Nanobody replacements against a Deinococcus M67 family peptidase

The target, an M67 family peptidase from Deinococcus, or possibly one domain of it: MRDNLWTHALRESPHECVGALGGTWQGQEGHVVTFYPFQNVSPTPETQYLAHPGHFLRALKAMRAEGLELAALYHSHPHGPGQPSLTDTRLAEYPVPYIIADLKSRLLHAYLLPTGERVRLIEAE

The starting binder, a 119-residue nanobody: QVKLEESGGGLVQAGRSLRLSCAASEHTYGVNFMGWFRQAPGKERESVAVIYPRTDYTSYADSVKGRFTISRDNAKKTLYLQMNSLKPEDTAVYYCAAFIIGRAPSESWGQGTQVTVSS

The site combined a helical surface (target Pro53, Phe56, Leu57, Leu60 and Arg64), a stretch from Arg90 to Val96, strand residues Trp25, Glu69 and Leu70, and loop residues including Val41 and Leu50. Numbering runs sequentially along each chain, not by an antibody scheme. All structures and changes in binding were computed, and none was measured.

Each mutant was built on the best design so far, the baseline, and compared with it. The first baseline was the starting nanobody, which had no reliable placement on the target.

1. The bottom line on R103E with A104M, both in CDR3, was poorer predicted binding. The pair reversed a positive charge and lengthened the hydrophobic side chain beside it. Neither baseline nor mutant docked convincingly, so no contact explained the decline.

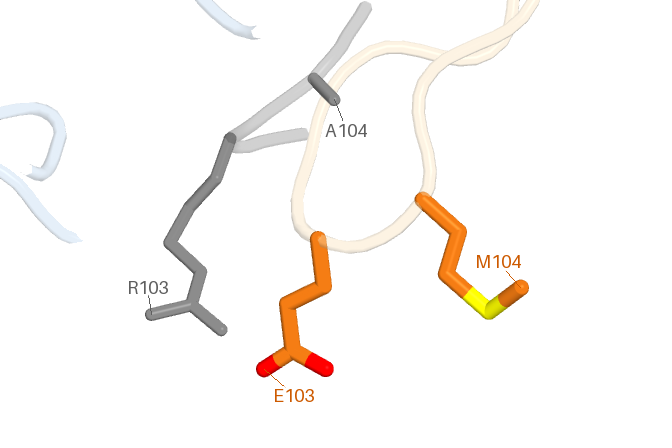
R103E and A104M, with the old binder laid onto the new pose and no target residue near enough to draw; close-ups show old side chains in gray, new ones in orange and target residues in blue. Throughout, dashed lines are the polar contacts of just the one model drawn; the discussion ignores those that don't recur across predictions.

2. With G102F installed in CDR3, the nanobody was predicted to be an inferior binder. A flexible glycine gave way to a bulky aromatic ring, and the binder's position remained uncertain.

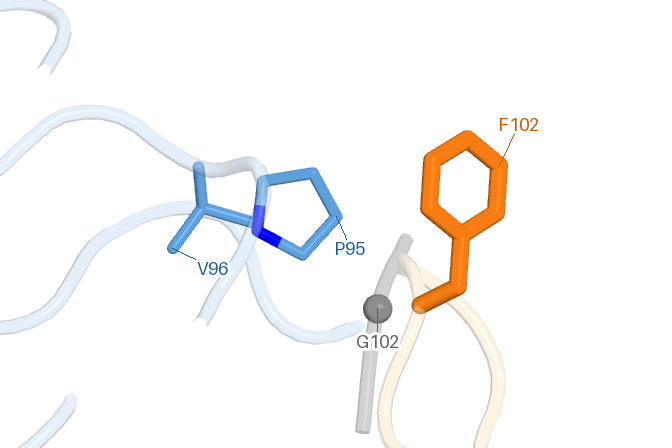
G102F, with target Pro95 and Val96.

3. Adding G102Y and E107V to CDR3 was expected to make binding weaker. Again no dependable pose emerged. This was another aromatic at 102, but its effect could not be separated from losing the charge at 107.

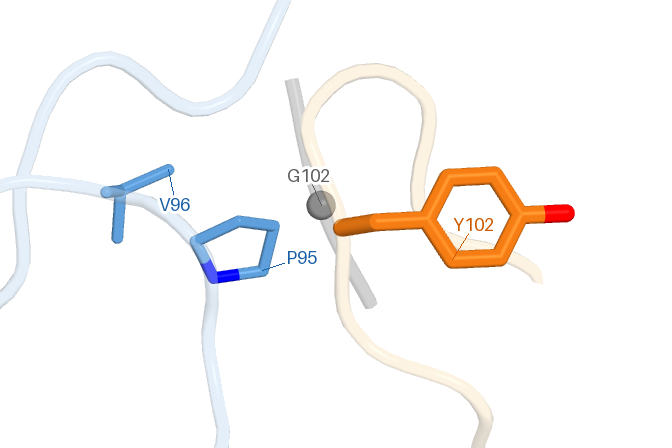
G102Y, with target Pro95 and Val96.

4. The computed binding verdict on Y52S, in CDR2, was that it worsened. Serine kept a hydroxyl but gave up the ring, and there was no trustworthy interface in which to trace the cost.

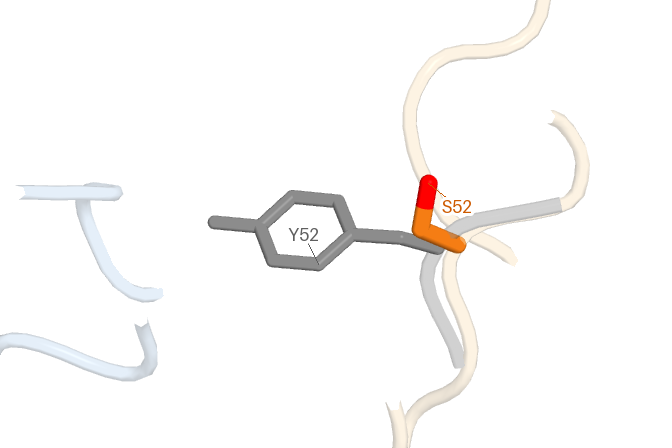
Y52S, with the old binder laid onto the new pose and no target residue in range.

5. For F33Y, in CDR1, the bottom line was poorer modelled binding. The replacement added only a hydroxyl to the ring. With the docking still unresolved, the reason was unclear.

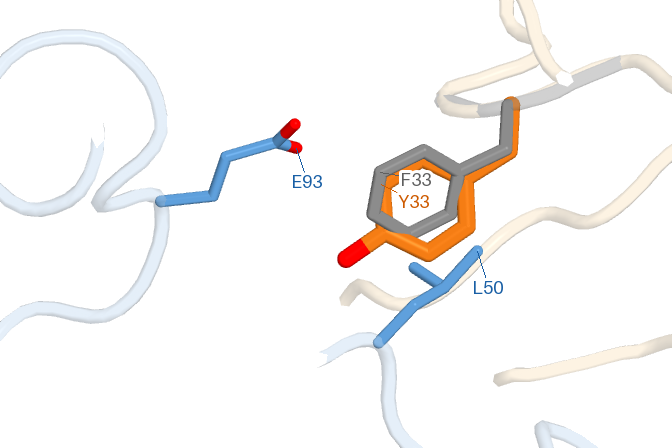
F33Y, with the old binder laid onto the new pose, and target Leu50 and Glu93.

6. With S59K in CDR2, the prediction was an inferior binder. A long, positively charged side chain took the place of a small polar one, without establishing a binding mode.

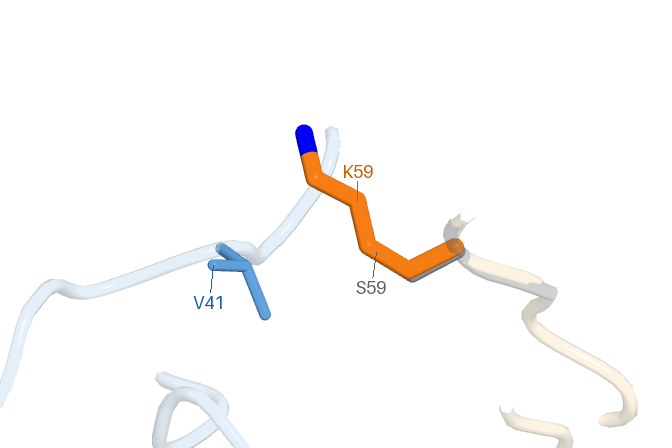
S59K, with the old binder laid onto the new pose, and target Val41.

7. Adding R103S to CDR3 made predicted binding weaker. There were still no reliable contacts to read, but this time the loss of Arg103 was isolated, suggesting that its length or charge was useful. The starting nanobody remained the baseline.

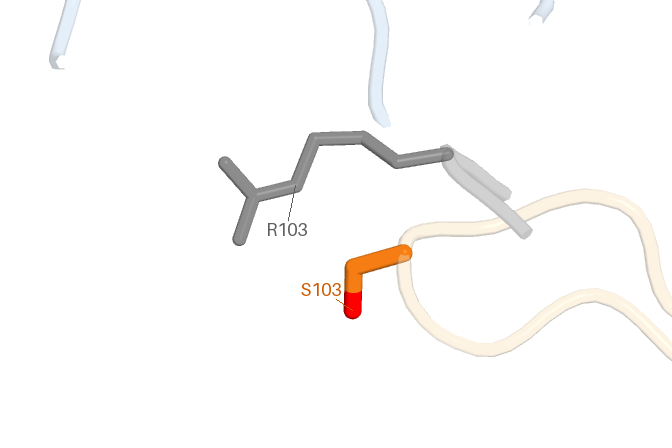
R103S, with the old binder laid onto the new pose and no target residue nearby.

8. The verdict on G102T, in CDR3, was improved predicted binding. The nanobody now had a well-defined pose, with Thr102 resting against target Pro95. Threonine is compact and β-branched, so it may have restrained the loop while offering a small surface to the proline, where the aromatics were perhaps too bulky. This mutant became the baseline.

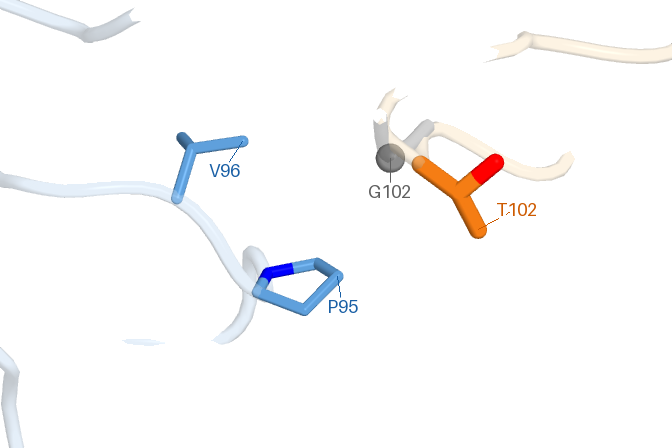
G102T, with target Pro95 and Val96.

9. The bottom line on F33L in CDR1 with I101Q in CDR3 was far poorer predicted binding. Binder Phe33 had lain against target Phe56 and Leu57, and binder Ile101 against target Phe56, Leu60 and Tyr94. In the mutant, the defined pose was lost. A polar amide in such hydrophobic surroundings was a plausible cause, though the leucine could also have contributed.

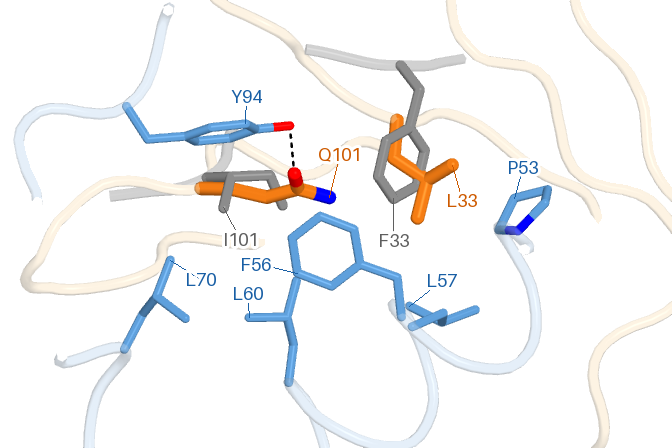
I101Q and F33L, with target Pro53, Phe56, Leu57, Leu60, Leu70 and Tyr94.

10. With R54V installed in CDR2, the nanobody was modelled as a roughly equivalent binder. Arg54 had hydrogen-bonded to the target backbone at Arg90, Leu91 and Ala92 and leaned on Leu91 and Glu93, whereas valine touched only Glu93. Those bonds apparently gave little net benefit, perhaps because water could satisfy the same groups. The baseline kept arginine.

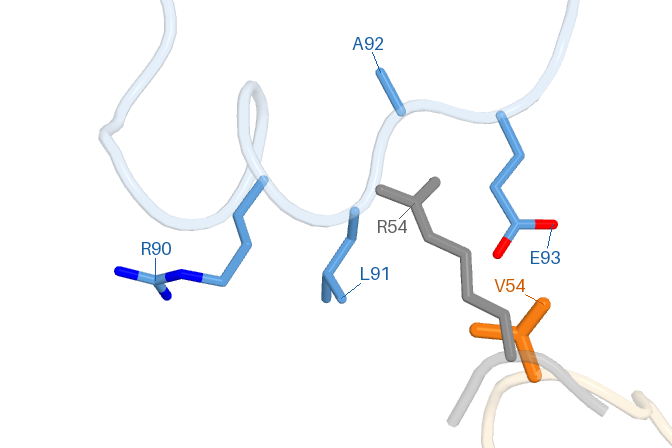
R54V, with target Arg90, Leu91, Ala92 and Glu93.

11. Adding F99L to CDR3 was predicted to weaken binding. Leucine kept phenylalanine's contact with target Leu57 and also reached Leu60, while the backbone of binder Pro105 gained a hydrogen bond to target Arg64. However, binder Thr102 came away from target Pro95. The ring may have supported the loop's shape, but the contacts alone did not settle why the losses outweighed the gains.

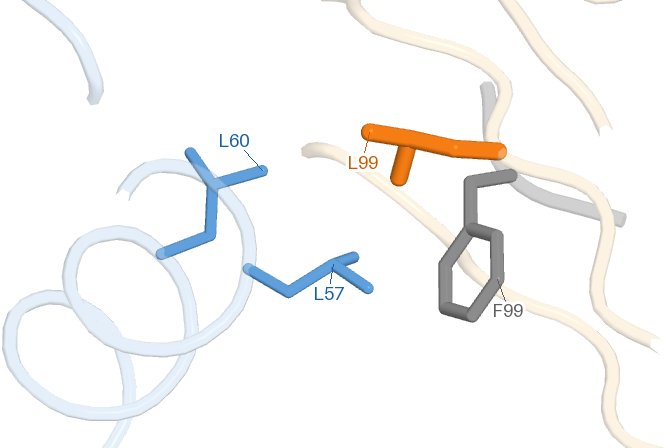
F99L, with target Leu57 and Leu60.

12. The binding verdict on N32T, in CDR1, was a predicted decline. Asn32 had hydrogen-bonded to target Glu93 and sat against Tyr94, and with threonine the binder no longer docked reliably. The shorter, branched side chain probably could not reproduce the amide's reach and geometry.

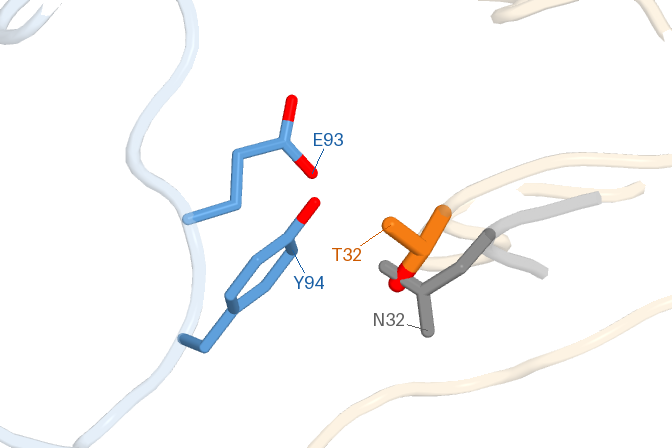
N32T, with target Glu93 and Tyr94.

13. The bottom line on S59V, in CDR2, was greatly improved predicted binding. Serine had touched target Pro53, whereas valine met Val41. Farther off, binder Phe99 picked up target Leu60, and the binder's Pro105 backbone hydrogen-bonded to target Arg64. A small nonpolar group seemed to suit this hydrophobic edge better than serine or the earlier lysine, and may have reseated the whole nanobody. The baseline now carried G102T and S59V.

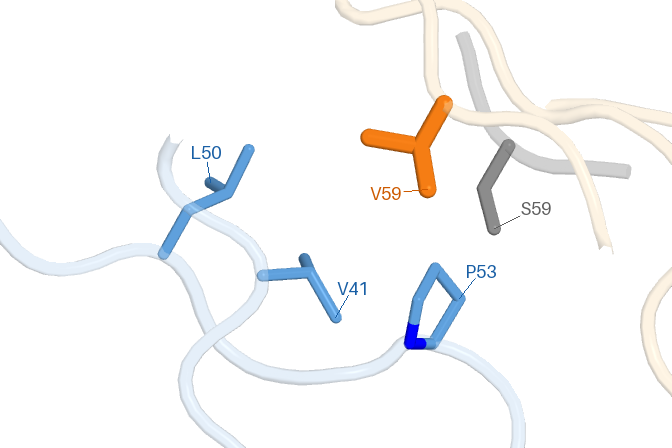
S59V, with target Val41, Leu50 and Pro53.

14. With F33I in CDR1 and A104R in CDR3, the nanobody was predicted to be a superior binder. In this baseline Phe33 touched only target Phe56, but isoleucine nestled among Pro53, Phe56 and Leu57. Ala104 had only grazed target Glu69, while arginine lay along it and formed a salt bridge. Binder Tyr52 also gained contact with target Ala51 and Pro53, including a hydrogen bond to the Ala51 backbone. In exchange, binder Asn32 and Arg54 lost their packing against target Glu93, and binder Phe37 left target Leu57. Better shape fit and charge pairing were both plausible, and neither replacement was tested alone. Both entered the baseline.

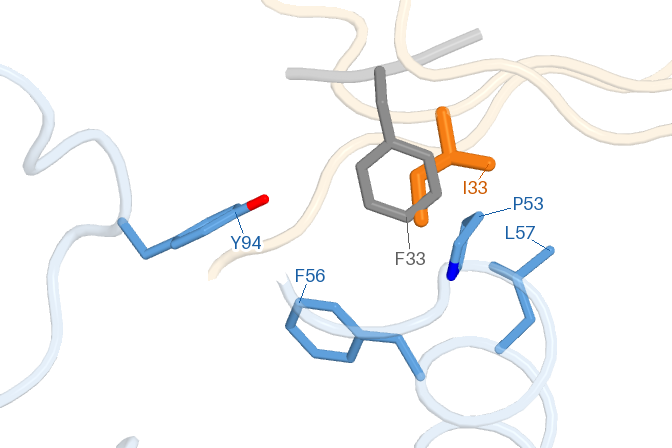
F33I, with target Pro53, Phe56, Leu57 and Tyr94.

15. Adding I33V in CDR1 and Y52L in CDR2 was expected to make binding much weaker. Valine held on to target Leu57 but lost Pro53 and Phe56. Leucine still touched target Leu50 and Pro53 but lost Ala51, having no hydroxyl to bond to its backbone. The hydrogen bond from target Arg64 to binder Pro105 also disappeared. Trimming both side chains probably loosened the fit, though the share of each was unknown.

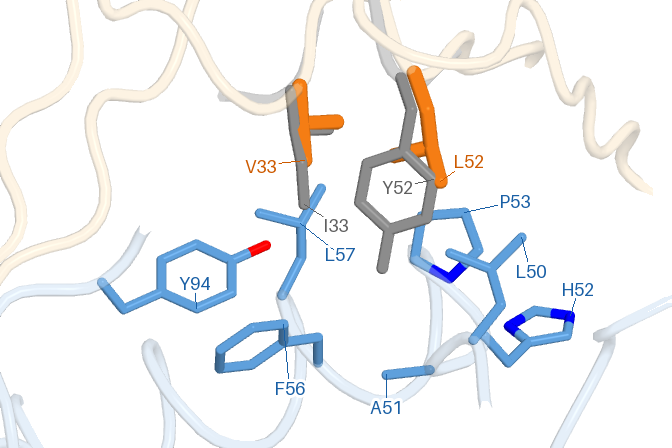
Y52L and I33V, with target Leu50, Ala51, His52, Pro53, Phe56, Leu57 and Tyr94.

16. The verdict on T58A, in CDR2, was that computed binding held about steady. Neither threonine nor alanine made a persistent contact with the target, consistent with the lack of effect. The baseline kept Thr58.

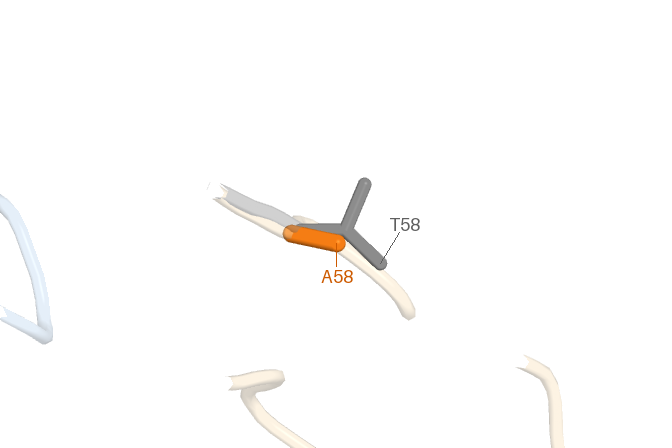
T58A, with no target residue close enough to draw.

The best design was mutant 14, carrying F33I, S59V, G102T and A104R. It had a well-defined modelled interface and was predicted to bind far better than the starting nanobody.

Its sequence: QVKLEESGGGLVQAGRSLRLSCAASEHTYGVNIMGWFRQAPGKERESVAVIYPRTDYTVYADSVKGRFTISRDNAKKTLYLQMNSLKPEDTAVYYCAAFIITRRPSESWGQGTQVTVSS

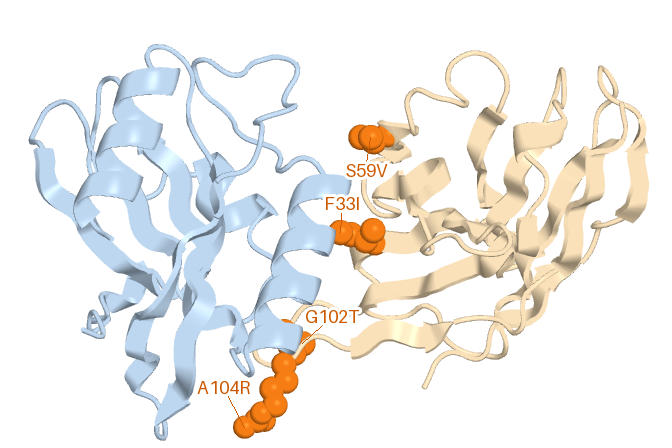
The whole final complex, with the target in pale blue, the binder in pale orange and side chains that differ from the start as orange spheres.

The predictions favored a binder that covered the target's hydrophobic helix face, Pro53, Phe56, Leu57 and Leu60, with closely fitting nonpolar side chains. Binder Ile33, Phe99 and Ile101 did this, helped by Val50 and Pro105. Beside them, the preference was for tyrosine at 52, bonding to the target's Ala51 backbone, and a small hydrophobic residue at 59, which in the final model lay against target His52 and Pro53. Binder Tyr57, never varied, covered target Val41, Leu50 and Pro53.

Around that core, the models favored an amide at binder 32 for target Glu93 and a compact threonine at 102 for target Pro95. Binder Arg103 lay against target Trp25 and hydrogen-bonded to Gly27, Gln28 and Leu70. Opposite charges completed the rim, with binder Arg104 pairing with target Glu69 and binder Glu107 with target Arg64, although neither pair was tested in isolation. Positions 54 and 58 tolerated the replacements tried.

The predictions argued against an aromatic at 102, tyrosine at 33, lysine at 59, threonine at 32, and giving up Tyr52, Phe99 or Arg103. On the less direct evidence of double mutants, they also disfavored a polar side chain at 101 and shortening Ile33.